Designing a minibinder against a pyridoxamine 5'-phosphate oxidase family protein

How do you grip a surface where greasy side chains lie right beside charged ones? A binder has to cover the nonpolar groups while finding partners for any polar groups it takes away from water. That is the problem posed by our target, a pyridoxamine 5'-phosphate oxidase family protein from Ilumatobacter.

The target sequence, possibly one domain of the protein: MNDIEDLGNSTCWSLLRQTPVGRIALQGGDDIEVFPVNFVVDHGSVVFRTGAGTKLRLAEDGQRATFEADRVDDTSQLVWSVVLKGPVAVVRGRSAIVDTFDVDISTWHAGPKPTYVRLTPDVVTGRRFAPDPQLP

Our starting design, a 77-residue minibinder: MKHVETLTSRLGVRVDAYYDPAARQLVAVITPAASEGSPSDAVTKRVPYDPDTDDIDDVYFQFRDAYFAARRARRAR

Co-folded model of the target and the binder:
Amino acid sequence: MNDIEDLGNSTCWSLLRQTPVGRIALQGGDDIEVFPVNFVVDHGSVVFRTGAGTKLRLAEDGQRATFEADRVDDTSQLVWSVVLKGPVAVVRGRSAIVDTFDVDISTWHAGPKPTYVRLTPDVVTGRRFAPDPQLP
Amino acid sequence: MKHVETLTSRLGVRVDAYYDPAARQLVAVITPAASEGSPSDAVTKRVPYDPDTDDIDDVYFQFRDAYFAARRARRAR
Repeated sequence: MNDIEDLGNSTCWSLLRQTPVGRIALQGGDDIEVFPVNFVVDHGSVVFRTGAGTKLRLAEDGQRATFEADRVDDTSQLVWSVVLKGPVAVVRGRSAIVDTFDVDISTWHAGPKPTYVRLTPDVVTGRRFAPDPQLP
Repeated sequence: MKHVETLTSRLGVRVDAYYDPAARQLVAVITPAASEGSPSDAVTKRVPYDPDTDDIDDVYFQFRDAYFAARRARRAR
């Protein structure tokens, strides 16, 4: 056994609330595009903010994307990684926008007129493991 | 000013929106949820708004930005 723990759903969400940075991957033409995002957990989803130039390519609502966040726990030295897969959508409409007043999303490279995007996962997976002590 | 609507977030942040026709602005009074503050912490934000050309969603994002800017300033004092 290689000491990899599969994490339960509630643990995955708890771990995501502990880190401000993740990355999102989605199809961009012929390539998979991956870029970092500041995010917050909001009611079974993640919300993040993008600049006008990257608006997630203004993809059609419902495009599937993969989000990942990870961290080394300072106390245990274990690494956790949480992967979320599901549709993304631009946050639009006044009621949906007001719901985001519950979460303070740090500004990162947003620029003027940022776009808010929500990934609502239908797949949540998490793993926790000790890193190989022979690696840097 | 004319009252436009009141919207409340899931946790209780209240946005009372008004239109000021003389100034051509949307105005929001944004009251934090009871768990985050008191009515005296309410934030007022005015945004120029032309209903023929402007997207009201952009105005509400500006309301959001003003709310969190004021909240951060309050907590830093």

The site centers on a helical stretch of the target from Arg94 to Asp102, which includes the nonpolar Ile97, Val98 and Phe101. A loop follows it, and Tyr116 lies on a nearby strand. The binder meets this surface with its strands, a loop and a helix. Every structure and binding effect here comes from computation, with nothing measured. A script chooses the mutations, and each variant is compared with the baseline, the best design up to that point.

Variant 1. We begin with aspartate in place of Glu5, on the binder's first strand, which is predicted to be neutral. Glutamate rests against the target's Arg94 and forms a salt bridge with it. The shorter aspartate gives up the packing but keeps the bridge, suggesting that charge matters more than length. We keep glutamate.

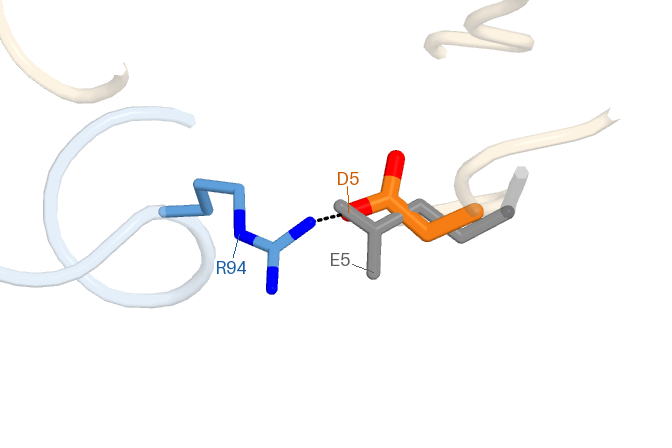
Aspartate in place of Glu5 beside the target's Arg94, with the old side chain gray, the new one orange and target residues blue. Dashes in these pictures mark polar contacts in a single prediction; some don't hold up in repeat predictions, and the text doesn't count them.

Variant 2. Next come tryptophan in place of Leu11, in the binder's loop, and tyrosine in place of Phe63, on its helix. Computed binding goes down sharply. Tryptophan retains leucine's contacts with the target's Asp102 and adds a hydrogen bond to His43, while tyrosine leans more fully on Phe101. However, the binder's Arg64 loses its hydrogen bonds to the backbone of Thr100 and Val103. The added bulk may shift the fit, though this pair alone cannot tell us which mutation is responsible.

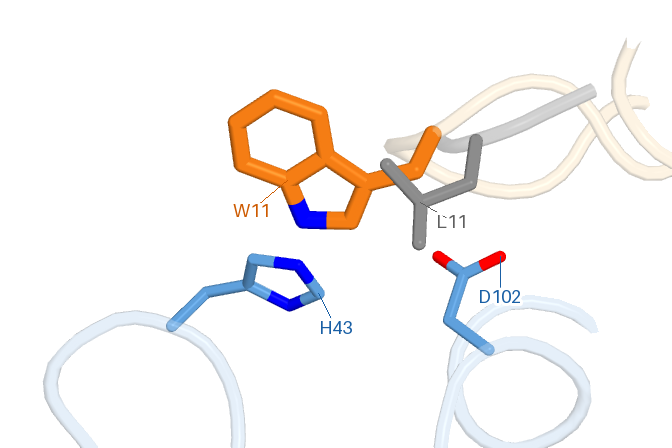
Tryptophan in place of Leu11, with the target's His43 and Asp102.

Variant 3. With glutamine in place of Leu11 and tryptophan in place of Tyr60, on the helix, the design ranks worse. Glutamine preserves the backbone hydrogen bond to the target's Asp102, and tryptophan covers Arg94, Ile97 and Val98 as tyrosine does. The binder's Asp57 no longer nestles against the target's Gly93. Perhaps the larger ring crowds that corner, but the two mutations cannot be separated.

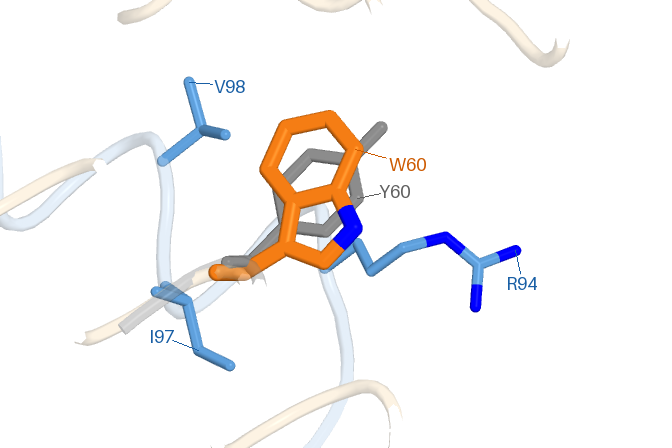
Tryptophan in place of Tyr60, with the target's Arg94, Ile97 and Val98.

Variant 4. Leucine in place of Phe61, also on the helix, is predicted to diminish binding. Phenylalanine spans the target's Ile97 and Tyr116, whereas leucine reaches only Ile97. The binder's Tyr60 and Arg64 also lose contacts, and new ones with the target's Lys113 and Asp104 do not compensate. This patch seems to need the reach of an aromatic ring.

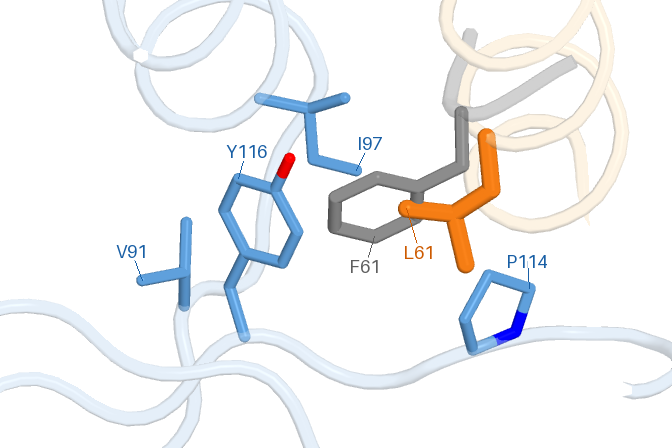
Leucine in place of Phe61, among the target's Val91, Ile97, Pro114 and Tyr116.

Variant 5. Now we try tyrosine in place of Phe63 by itself, and it ranks about the same. A glancing contact with the target's Phe101 becomes a fuller one, but the binder's Tyr67 loses touch with that ring, apparently an even trade. This points to the tryptophan at position 11, alone or in combination, as the trouble in variant 2.

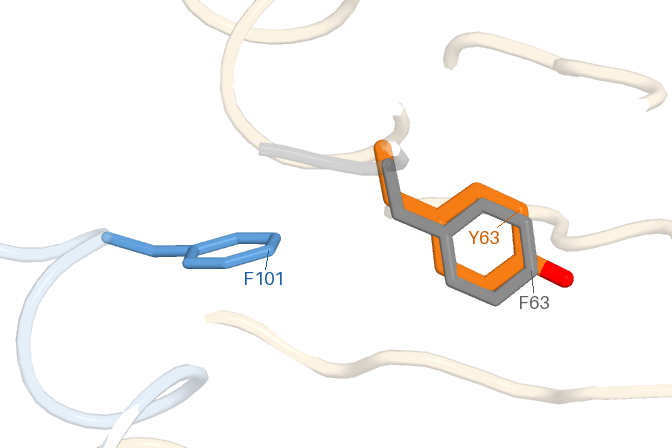
Tyrosine in place of Phe63, next to the target's Phe101.

Variant 6. Threonine in place of Asp65, on the helix, underperforms in silico. Aspartate forms a salt bridge with the target's Arg49, while the uncharged threonine finds no lasting partner. Losing that bridge is the likely cost, especially with the binder's own Arg64 holding a positive charge near Arg49. The starting design remains our baseline.

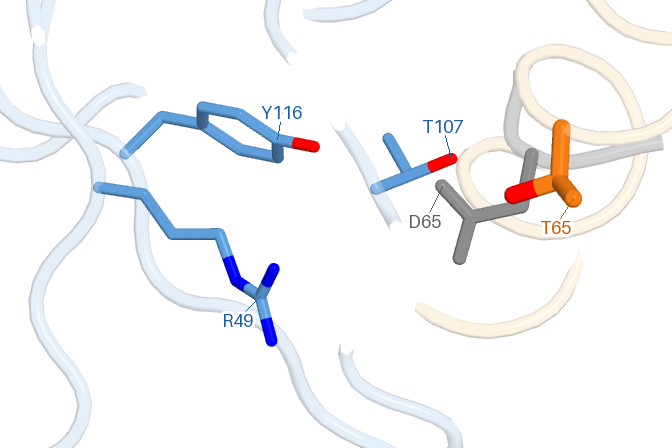
Threonine in place of Asp65, with the target's Arg49, Thr107 and Tyr116.

Variant 7. Methionine in place of Arg64 leaves computed binding essentially unchanged. Arginine hydrogen-bonds to the target's Thr100, Val103 and Tyr116, but sits close to the like charge of Arg49. Methionine trades both features for nonpolar contact with Thr100, Phe101 and Tyr116. Farther along the binder's helix, Arg71 picks up the backbone of Phe101 and Val103, while Arg72 loses its salt bridge to Asp104. Gains and losses appear to cancel.

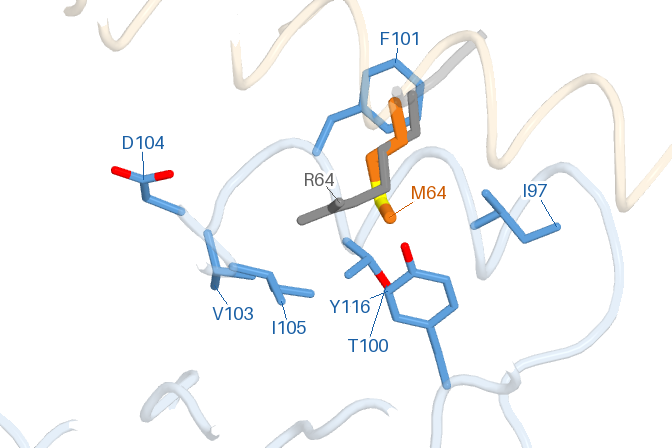
Methionine in place of Arg64, with target residues including Thr100, Phe101, Val103 and Tyr116.

Variant 8. Here we put leucine in place of Arg64 and, a helical turn away, glutamine in place of Phe68. The pair is predicted to boost binding and becomes the new baseline. Leucine fits against the target's Thr100, Phe101 and Tyr116, and Arg71 and Arg72 change partners much as with methionine. Where phenylalanine simply lies against Phe101, Val103 and Asp104, glutamine hydrogen-bonds to the backbone of Val103, Ile105 and Ser106. An amide plausibly suits this loop's exposed peptide groups, but neither mutation is tested alone, so the credit belongs to the pair.

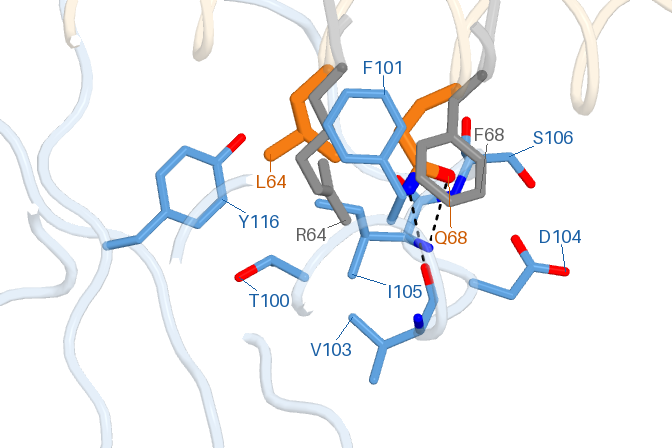
Leucine in place of Arg64 and glutamine in place of Phe68, with the target's Thr100, Phe101, Val103 to Ser106, and Tyr116.

Variant 9. On this new baseline, tryptophan in place of Phe63 with glutamate in place of Leu64 is predicted to be deleterious. Tryptophan only grazes the target's Phe101, as phenylalanine does. Glutamate gains a hydrogen bond to Tyr116 but lets go of Thr100. The binder's Gln68 slips off Ile105, and Phe61 off Val91, which it touches in the baseline. Burying a carboxylate among aromatic rings may be costly, though tryptophan could share the blame.

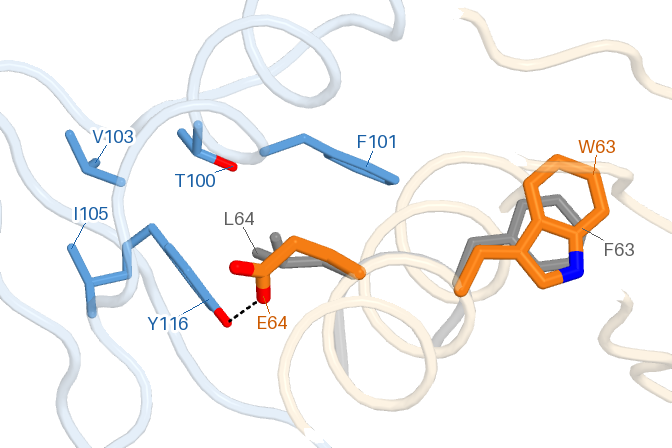
Glutamate in place of Leu64 and tryptophan in place of Phe63, with the target's Thr100, Phe101, Ile105 and Tyr116.

Variant 10. What about lysine in place of Phe63? Computed binding goes down. Lysine makes more contact with the target's Phe101 than phenylalanine does, yet the binder's Phe61, Leu64 and Gln68 each lose a contact. Since tyrosine is tolerated here, a ring of about that size may help seat the helix in a way that a flexible, charged chain cannot.

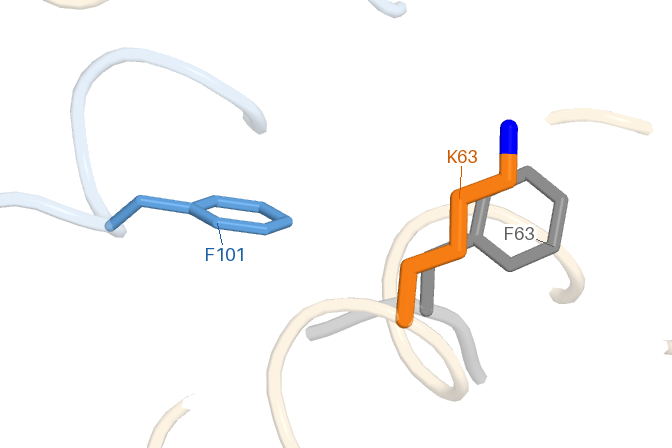
Lysine in place of Phe63, beside the target's Phe101.

Variant 11. Valine in place of Tyr67, on the helix, outperforms the baseline in silico, and we carry it forward. Both side chains touch the target's Phe101, but with valine the binder's Phe63 settles against that ring too. The binder's Arg10 gains packing with His43, while Leu64 loses Thr100 and Arg71 loses Ser106. The smaller side chain may let the helix close more snugly around Phe101.

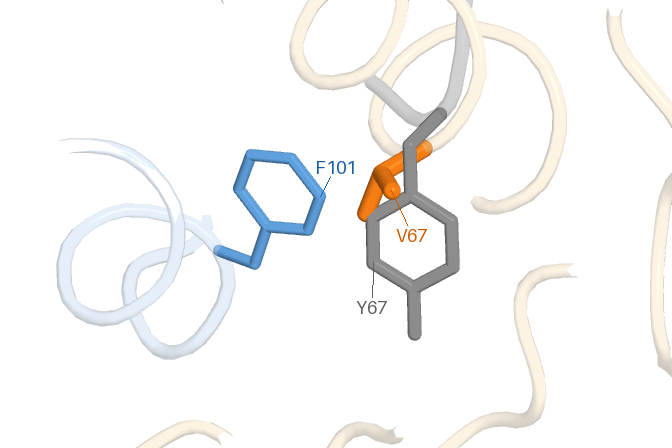
Valine in place of Tyr67, against the target's Phe101.

Variant 12. Lysine in place of Leu11, together with isoleucine in place of Val13 on the second strand, is predicted to be neutral. Lysine keeps the backbone hydrogen bond and packing with the target's Asp102, and isoleucine stays on Phe101. The binder's Asp58 gains a salt bridge to Lys113 without evident benefit. With the main contacts conserved, a tie is unsurprising, and the baseline stands.

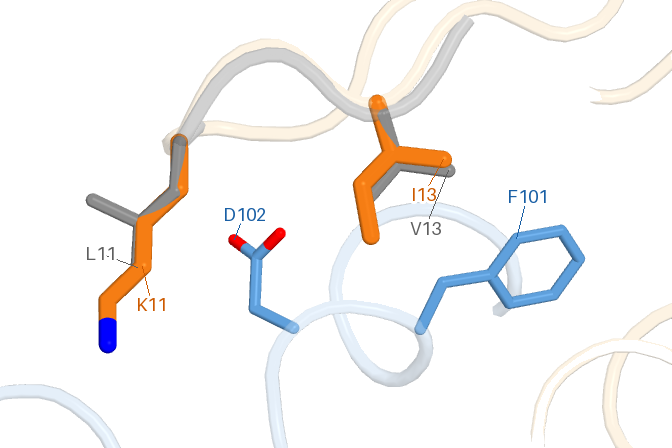
Isoleucine in place of Val13 and lysine in place of Leu11, with the target's Phe101 and Asp102.

Variant 13. We return to the first strand with tyrosine in place of Glu5, which ranks far worse. The prediction no longer settles on a reliable binding arrangement, so we cannot read off new contacts. Tyrosine adds bulk and removes the charge that pairs with the target's Arg94. Given that aspartate is tolerated, an acid seems to be what this position needs.

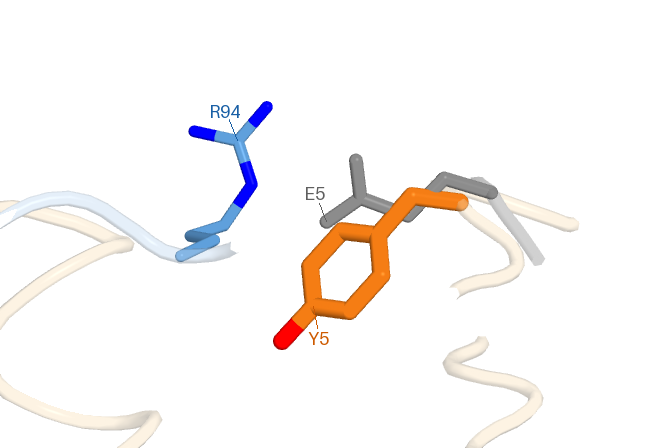
Tyrosine in place of Glu5 near the target's Arg94, with the variant laid onto the earlier design's pose.

Variant 14. Tyrosine in place of Arg10, in the loop, combined with valine in place of Gln68, is predicted to diminish binding. Tyrosine keeps the backbone hydrogen bonds to the target's Asp99 and Asp102 but drops the hydrogen bond to His43. Valine merely touches Asp104 and cannot reproduce glutamine's bonds to the target loop, and the binder's Arg72 also loses its bond to the Ser106 backbone. Lost hydrogen bonding is a reasonable explanation, though either mutation could contribute.

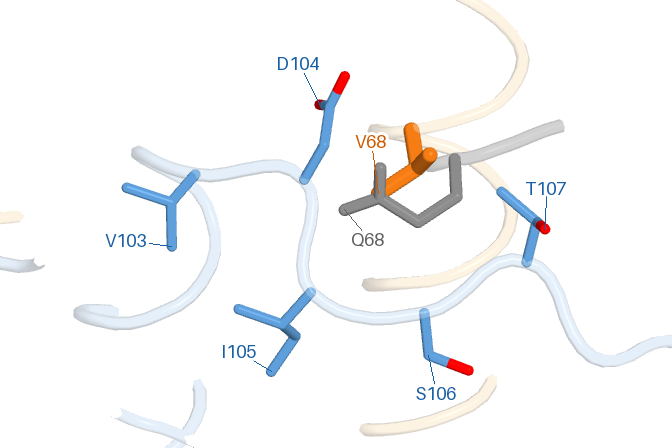
Valine in place of Gln68, along the target's Val103 to Thr107.

Variant 15. With phenylalanine in place of Leu7, on the first strand, and lysine in place of Phe61, computed binding falls steeply. The new phenylalanine adds the target's Phe101 to leucine's contacts with Arg94 and Val98. Lysine, however, only brushes Val91 and Ile97 and abandons Tyr116. The binder's Ser9 and Arg10 also shift, losing Val98 and Asp99 respectively. Variant 4 makes the missing ring at 61 a suspect, but extra bulk at 7 may matter too.

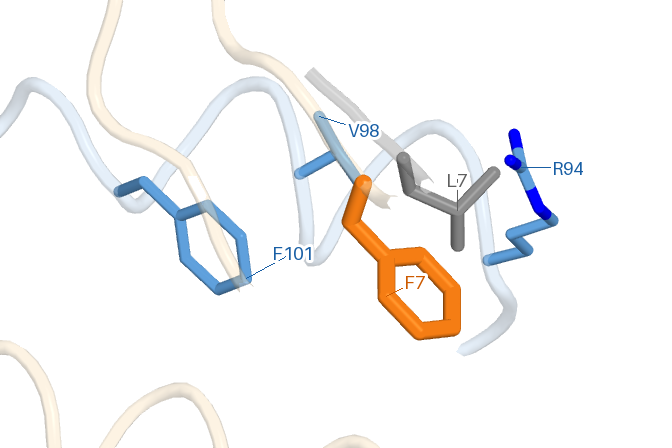
Phenylalanine in place of Leu7, with the target's Arg94, Val98 and Phe101 and the old binder laid onto the new pose.

Variant 16. Proline in place of Thr8, on the first strand, is predicted to be strongly deleterious, and the binder cannot be placed with any certainty. Threonine hardly meets the target's Val98 and Asp99, so its contacts do not explain this. Proline lacks a backbone NH and restricts the chain, so it probably distorts the strand that presents Leu7 and Ser9.

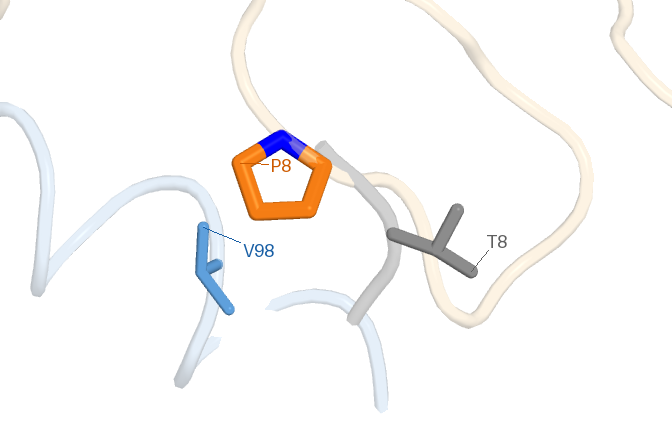
Proline in place of Thr8, near the target's Val98.

Variant 17. Tyrosine in place of Ser9, on the same strand, underperforms badly in silico and yields no dependable model of the complex. Serine tucks against the target's Val98 and hydrogen-bonds to Asp102. Tyrosine also has a hydroxyl, but carries it on a large ring that probably cannot fit this close to the target's helix.

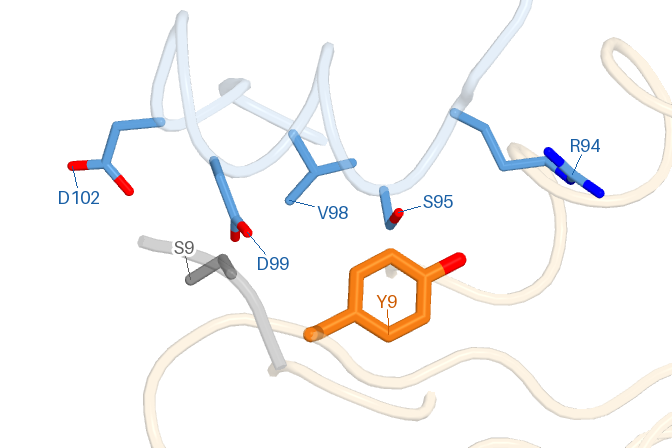
Tyrosine in place of Ser9, with the target's Arg94, Ser95, Val98, Asp99 and Asp102.

Our best design is therefore variant 11, with leucine in place of Arg64, valine in place of Tyr67 and glutamine in place of Phe68. It ranks far better than the start, and its interface is predicted with confidence.

The final sequence: MKHVETLTSRLGVRVDAYYDPAARQLVAVITPAASEGSPSDAVTKRVPYDPDTDDIDDVYFQFLDAVQAARRARRAR

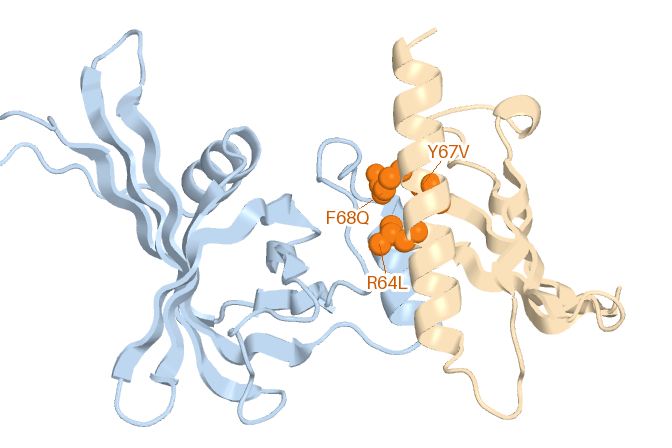
The whole final complex, with the target pale blue, the binder pale orange and the side chains that differ from the start as orange spheres.

So what does this target want? The predictions favor a close nonpolar fit over its Ile97, Val98 and Phe101. The binder supplies this with Leu7, Val13, Val15, Ile30 and Tyr60, an aromatic ring at 61 reaching toward the target's Tyr116, a ring at 63 and a compact valine at 67.

Around that core, they favor well-placed polar groups: an acid at binder position 5 for the target's Arg94, a small serine at 9 for Asp102, and the backbone of 10 and 11 for Asp99 and Asp102. Leucine at 64 is favored together with glutamine at 68, which bonds to the target's backbone from Val103 to Ser106, a loop also held by the binder's Arg71, Arg72 and Arg75. Asp65 helps in the starting design, although its salt bridge is absent from the final model.

The predictions argue against proline at 8, bulky rings at 5, 9 and probably 11, losing the ring at 61, and lysine at 63. They also caution against judging a side chain by its own contacts, since one that touches more of the target can still leave its neighbors touching less.